Scientist: How does a minibinder cover exposed hydrophobic side chains while also satisfying the polar and positively charged groups beside them? That is the problem at this site on the Tir chaperone protein CesT from Pseudovibrio.

The target sequence is: MPQMTPQALMVKLGLDGEGAPVLNKDGGYSLRVDHTEIRIRVYGKRLKIMAYLSETAQIPQHLMVQMLLENHSAKNNYTFIPVSLGPPAVVSCIALQGLDLAELRAFIAEFKEVVGTWKAKFTAASDHRETCETQELS

The starting binder, our first template, is: MKFFKFFDLAENDDPSTREAAAMYLIYIIKAFRSASKTPEVQKLAKDFLKELLEFIKNGKSIKELRELGERYFKRFKDAMSDEDFEEVLEMI

Predicted starting complex, target first:
């Protein structure tokens, strides 16, 4: 099977109408999926993707504990990181050797599900704190 | 390199910042473990994680966590090809 270049994969990824990845000045790509920006960048033999999970740098303690436990797990192909002490993000990597469009789509789809799950966790944490504060004031 | 940028920005040595550093160091361990399947690199990754968990348990400072990472960078550099090592450094 002919090996696609990363650039060719990005072009073909955009042809399905979800939106083409946009090449950034730093040589990476930005892809918007369901109001989530996914950042894609090639590092030698690997493709790395990243997404922010929150707009703020504050991480509720129970989510911090869960993130650390999941980072420790050998089963996950994704990892949580702090971006320069900014908002929490999740990253994942896949090897470029033999990577085809179907594999790239599956990789992004699995990653998007993790992003969606964790964005929901951050939203729920905010809603719970707000509810508790309201009850205390009443 | 994002590693040095993170620790340069981590000016305050508080529990929240130590937790963020731990999260980042685990990412670094996983990146090196993934980059090379040799027994040497796999053992180094295991040793690094074990030492990191002890540092977290003992409340080691941000400076100590940075120094731990720097020591293991030297060990990974010695255990990997220059190409593989530099690729991981650029990615993390």
């Amino acid at each position: 099977m002919p090996q696609m270049t990363p650039q060719a994969l990005m072009v073909k990824l955009g042809l399905d109408g979800e939106g083409a990845p946009v090449l950034n000045k730093d040589g990476g790509y930005s892809l918007r999926v369901d109001h989530t920006e996914i950042r894609i960048r090639v590092y030698g033999k690997r493709l790395k993707i990243m997404a922010y999970l929150s707009e703020t740098a504050q991480i509720p303690q129970h989510l911090m504990v869960q993130m650390l436990l999941e980072n420790h797990s050998a089963k996950n192909n994704y990892t949580f990181i702090p971006v320069s002490l900014g908002p929490p993000a999740v990253v994942s990597c896949i090897a470029l050797q033999g990577l085809d469009l179907a594999e790239l789509r599956a990789f992004i789809a699995e990653f998007k599900e993790v992003v969606g799950t964790w964005k929901a966790k951050f939203t729920a944490a905010s809603d719970h704190r707000e509810t508790c504060e309201t009850q205390e004031l009443s | 390199m994002k590693f040095f940028k993170f620790f340069d920005l981590a000016e305050n040595d508080d529990p929240s910042t130590r937790e963020a550093a731990a999260m980042y160091l685990i990412y670094i361990i996983k990146a090196f473990r993934s980059a090379s399947k040799t027994p040497e690199v796999q053992k180094l990754a295991k040793d690094f994680l074990k030492e990191l968990l002890e540092f977290i348990k003992n409340g080691k400072s941000i400076k100590e966590l940075r120094e731990l990472g720097e020591r293991y960078f030297k060990r990974f550099k010695d255990a990997m090809s220059d190409e593989d090592f530099e690729e991981v450094l650029e990615m993390i």

Colleague: All structures and outcomes here are computed predictions, untested by experiment. Each round mutates the template, meaning the best design so far.

Scientist: What does I26S/E87D do?

Colleague: It is predicted to bind far worse. In binder helix 2, Ser26 loses Ile26's packing against target Asn71. In helix 5, Asp87 keeps Glu87's charge but loses its salt bridge to target Arg46 and hydrogen bond to the Lys45 backbone, perhaps through shorter reach.

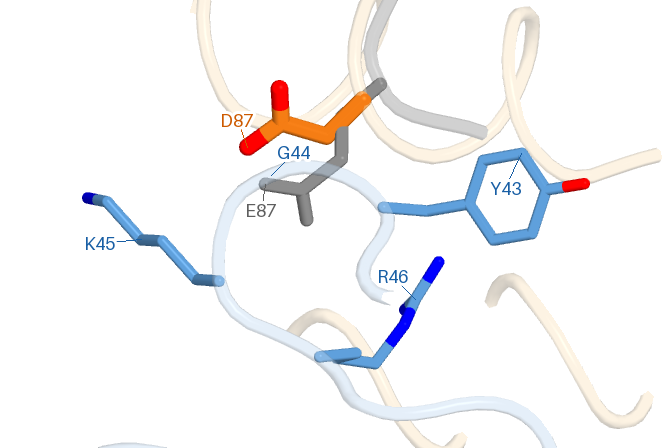
E87D is shown with the old side chain gray, the new one orange, and target Tyr43, Gly44, Lys45 and Arg46 blue. These views use one predicted model apiece and draw its polar contacts as dashes; the description keeps to bonds found in a majority of the models.

Scientist: And A20H/E87L?

Colleague: Predicted binding is worse. Binder His20 extends alanine's contact with target Pro82 to Ile59, Met64 and Leu85. However, the nonpolar Leu87 cannot reproduce glutamate's polar bonds, and binder Asp84 loses its salt bridge to target Lys45.

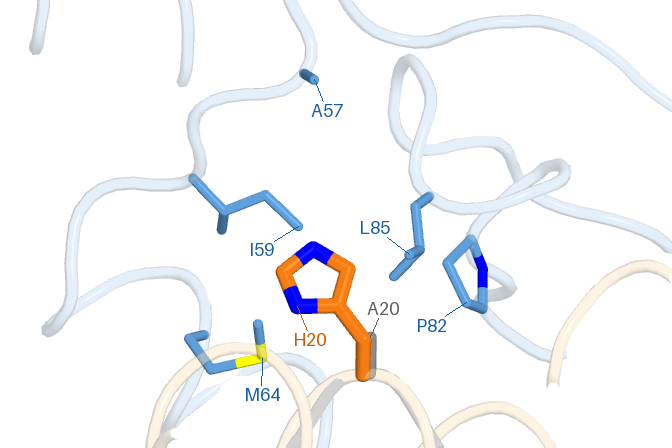
A20H is shown with target Ile59, Met64, Pro82 and Leu85.

Scientist: What about Y27R/D84E?

Colleague: That pair is predicted to bind far worse. Binder Tyr27 normally lies against target Thr79, Ile81 and Val91 and hydrogen-bonds to Lys48. Arginine might be repelled by that lysine, but there is no reliable bound structure to check.

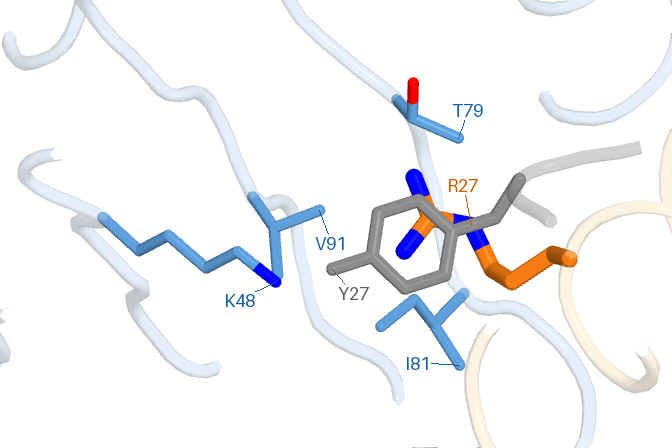
Y27R is shown with target Lys48, Thr79, Ile81 and Val91.

Scientist: How does A20S/D84A fare?

Colleague: It is predicted to bind worse. Binder Ser20 still meets target Pro82, whereas Ala84 gives up the salt bridge to target Lys45, the likelier cost.

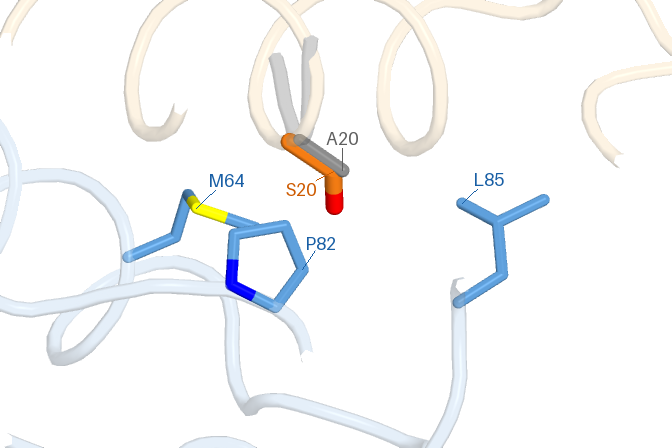
A20S is shown with target Met64, Pro82 and Leu85.

Scientist: What follows from K5E/K30E?

Colleague: Far worse binding is predicted. Binder Lys30 donates hydrogen bonds to target Thr79 and the backbones of Asn71 and Tyr78. Glutamate cannot donate to carbonyls, and the network disappears. Binder Lys5 only grazes target Ser84, so probably matters less.

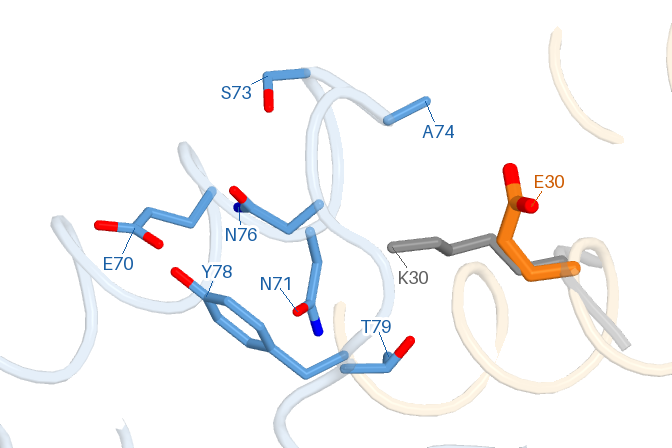
K30E is shown with target Asn71, Tyr78 and Thr79.

Scientist: And Y27S/L53T?

Colleague: This too is predicted to bind far worse. Of the binder tyrosine's partners, the small Ser27 retains only target Thr79, and new contacts elsewhere apparently fail to compensate. Position 53, in binder helix 3, just brushes target His72 either way.

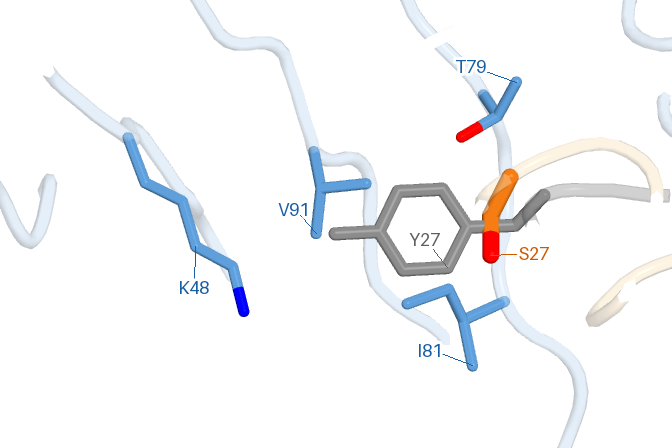
Y27S is shown with target Lys48, Thr79, Ile81 and Val91.

Scientist: What happens with L9N/Y24W?

Colleague: The variant is predicted to bind worse. In binder helix 1, Asn9 trades leucine's contact with target Ser84 for Leu85, while Trp24, like tyrosine, rests on target Pro82. These contacts offer no clear explanation.

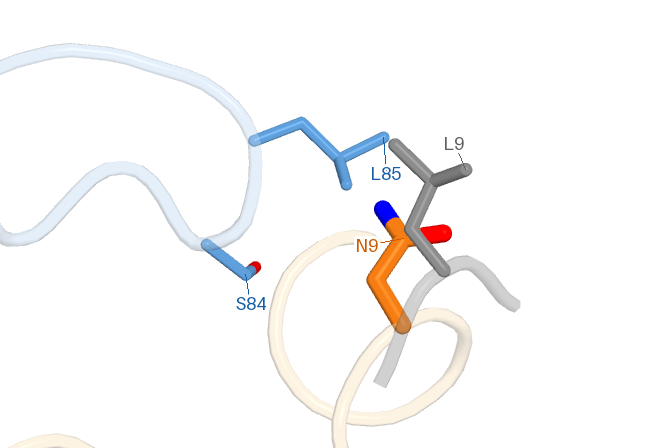
L9N is shown with target Ser84 and Leu85.

Scientist: How about Y27F/E87I?

Colleague: Predicted binding is far worse, and the binder's placement is uncertain. The mutations remove the hydroxyl that bonds to target Lys48 and the carboxylate that pairs with Arg46. This round cannot separate their effects.

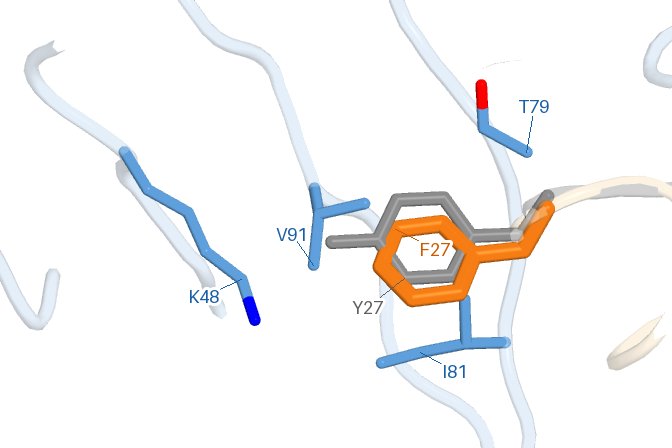
Y27F is overlaid on the template's pose, with target Lys48, Thr79, Ile81 and Val91.

Scientist: And A22R/M91Q?

Colleague: It is predicted to bind far worse. Binder Arg22, like alanine, hardly reaches target Leu68. Gln91 keeps methionine's contacts with target Tyr43, Cys93 and Lys48 and adds a hydrogen bond to Arg46. Losses elsewhere, including binder Lys30's bond to target Tyr78, may contribute.

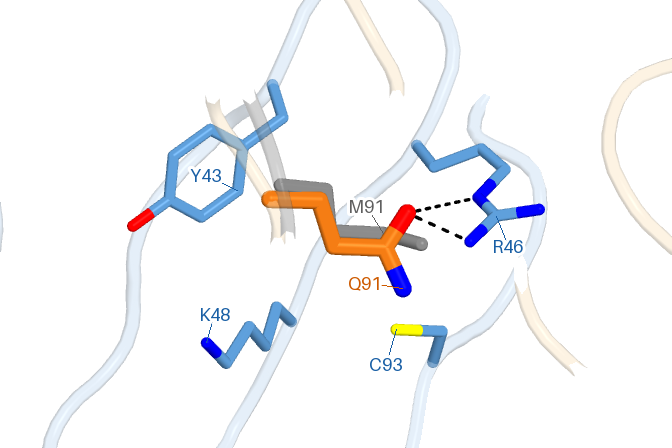
M91Q is shown with target Tyr43, Arg46, Lys48 and Cys93.

Scientist: What does K30N/A31D give?

Colleague: Far worse predicted binding, with no dependable bound arrangement. Asparagine may be too short for binder Lys30's hydrogen bonds, but the new charge next door could also hurt.

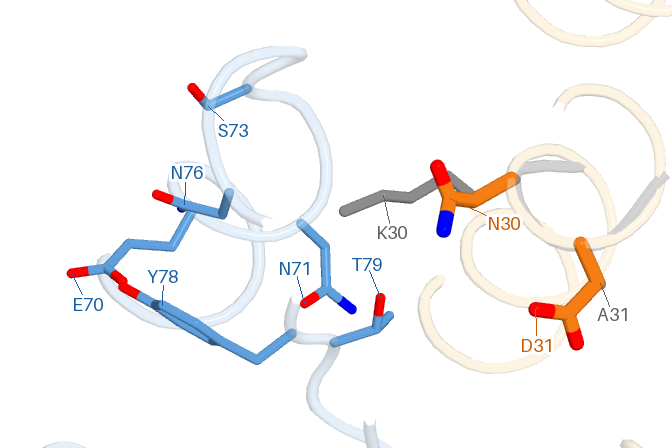
K30N/A31D is overlaid on the template's pose, with target Asn71, Tyr78 and Thr79.

Scientist: And A31K/L53A?

Colleague: Again the design is predicted to bind far worse, and cannot be placed reliably. Binder Ala31 and Leu53 have little target contact to lose, so crowding by lysine or poorer packing within the binder are only guesses.

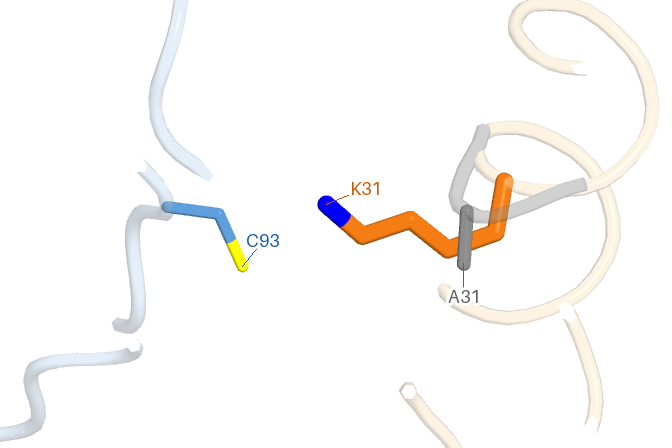
A31K is shown with target Cys93.

Scientist: What about F6Y/L9A?

Colleague: It is predicted to bind worse, so the starting design remains the template. Binder position 6 keeps target Pro82 and swaps Leu85 for Ser84, while position 9 makes the opposite swap. That leaves the decline unexplained.

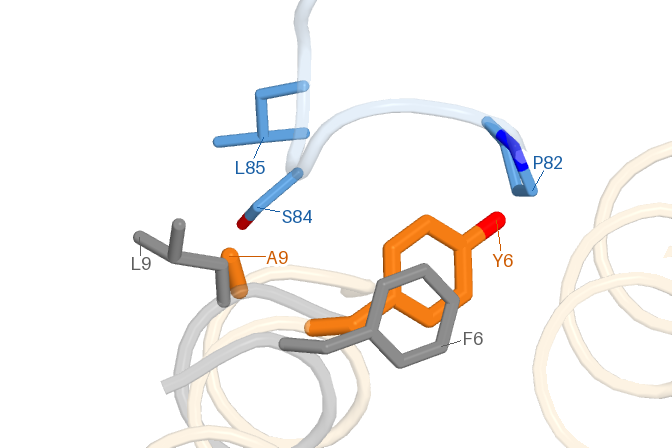
F6Y/L9A is shown with target Pro82, Ser84 and Leu85.

Scientist: How does E19I/S34D fare?

Colleague: This pair is predicted to bind better, and both mutations enter the template. Binder Ile19 gives up glutamate's hydrogen bond to target Gln61 but lies against Gln61, Met64 and Leu68. Binder Ala22 and Met23 also settle onto that leucine. Since Asp34 loses serine's hydrogen bonds to target Arg46, hydrophobic burial is the likelier benefit, though neither mutation appears alone.

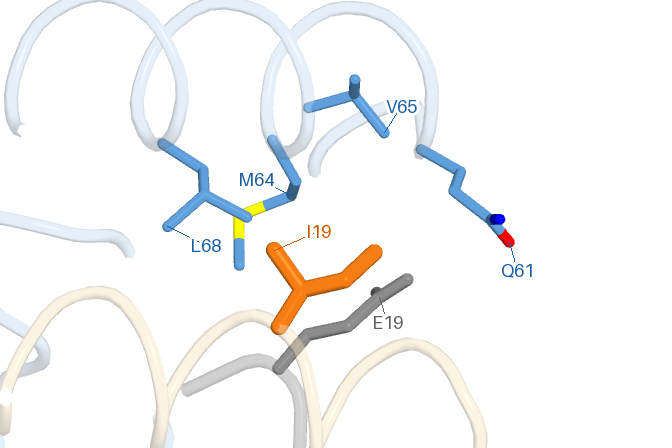
E19I is shown with target Gln61, Met64, Val65 and Leu68.

Scientist: And Y27E/E90L?

Colleague: Against the new template, it is predicted to bind worse. Binder Glu27 forms a salt bridge with target Lys48 but loses Val91, while Leu90 preserves the contact with target Tyr43. A charge pair may be poor compensation for an aromatic ring.

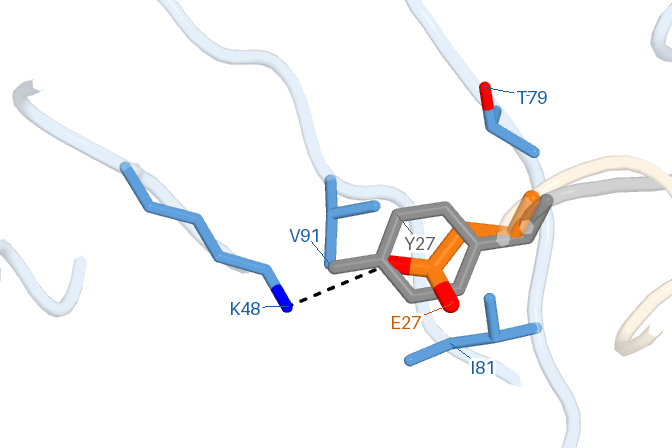
Y27E is shown with target Lys48, Thr79, Ile81 and Val91.

Scientist: What happens with L9K/I26Y?

Colleague: Better binding is predicted, and both mutations are carried forward. Binder Tyr26 keeps isoleucine's contacts with target Asn71 and His72, reaches Leu68 and hydrogen-bonds to His72. The larger ring with its polar tip plausibly explains the gain, as binder position 9 is peripheral before and after.

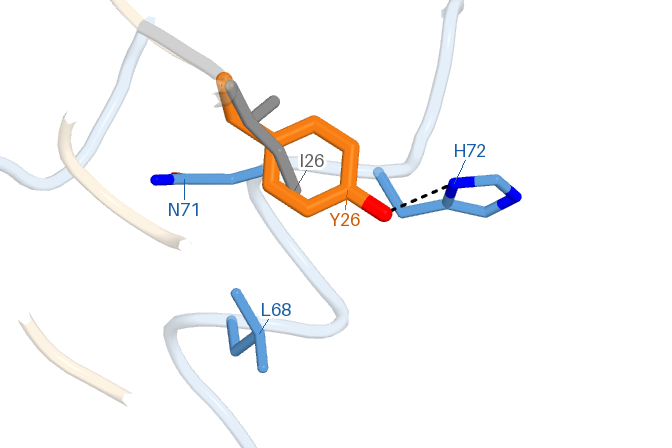
I26Y is shown with target Leu68, Asn71 and His72.

Scientist: What about A20K/Y27F?

Colleague: Predicted binding is about the same, so the template stands. Binder Phe27 loses the hydrogen bond to target Lys48 but keeps the ring's packing. Lys20 reaches target Ile59, Pro82 and Leu85 and bonds to the Ala57 backbone. Either the hydroxyl is dispensable or these gains offset its loss.

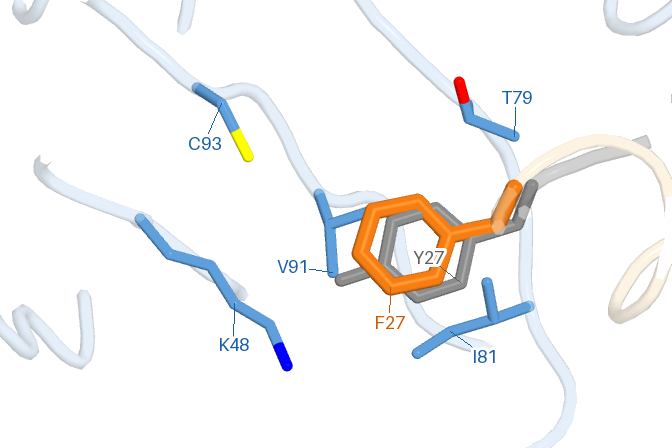
Y27F is shown with target Lys48, Thr79, Ile81 and Val91.

Scientist: And A20K/L49K?

Colleague: It is predicted to bind about equally well, and is not kept. Both binder positions gain contact: Lys20 with target Met64 and Pro82, Lys49 with target His72, including a backbone hydrogen bond. Binder Lys30 loses its bonds to target Asn71 and Thr79, possibly cancelling the benefit.

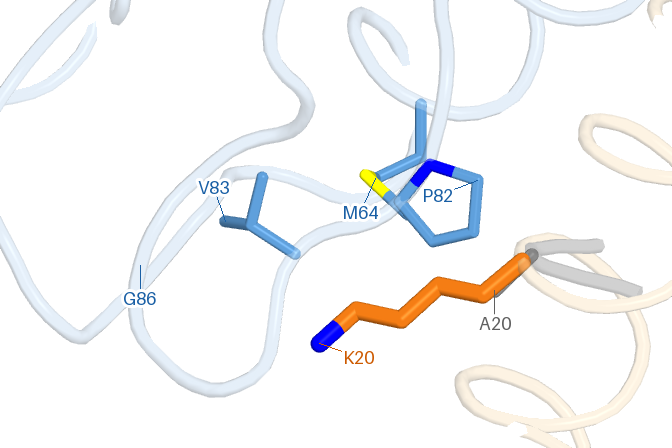
A20K is shown with target Met64, Pro82, Val83 and Gly86.

Scientist: What does K2L/A35K do?

Colleague: That variant is predicted to bind worse. Binder Leu2 removes a like charge near target Lys48, but Lys35 loses alanine's faint contact with target Arg46. Binder Asp84's salt bridge to target Lys45 also breaks, which may outweigh any relief from repulsion.

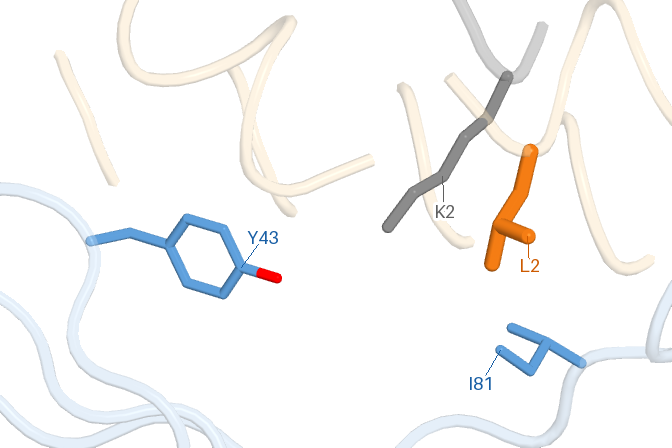
K2L is shown with target Tyr43 and Ile81.

Scientist: Which design is best overall?

Colleague: The one carrying L9K/E19I/I26Y/S34D. It is predicted to bind far better than the start, with a confidently modelled interface.

Its sequence is: MKFFKFFDKAENDDPSTRIAAAMYLYYIIKAFRDASKTPEVQKLAKDFLKELLEFIKNGKSIKELRELGERYFKRFKDAMSDEDFEEVLEMI

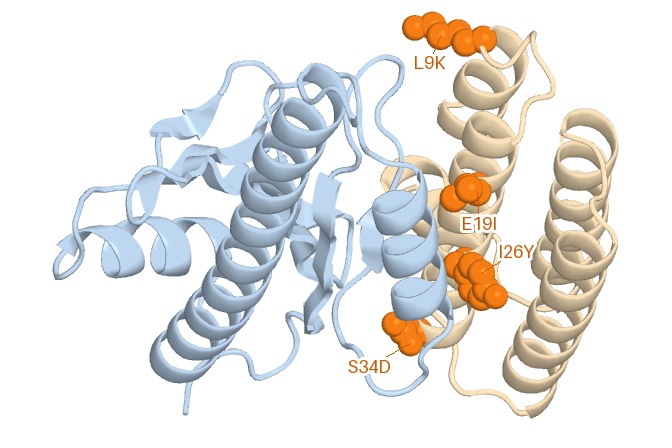
The final complex shows the target pale blue, the binder pale orange and the side chains changed from the start as orange spheres.

Scientist: So what does this target want from a binder?

Colleague: The predictions favor a hydrophobic face on binder helix 2, with Ile19, Ala22 and Met23 covering the patch around target Met64 and Leu68, and Tyr26 extending it to target His72. They also favor an aromatic ring at binder position 27, over target Thr79, Ile81 and Val91, and a long hydrogen-bond donor, Lys30, for target Asn71 and Thr79.

On binder helix 5, they favor Asp84 opposite target Lys45 and Met91 against target Tyr43 and Cys93. Binder Glu87 seems worth keeping, although its salt bridge is absent from the final model.

Because the mutations come in pairs, each preference is an inference. With that caution, the predictions argue against small or charged residues at binder position 27, shortening or reversing the charge of Lys30, putting a charge at 31, and adding peripheral contacts at the expense of the bonds made by Lys30 and Asp84.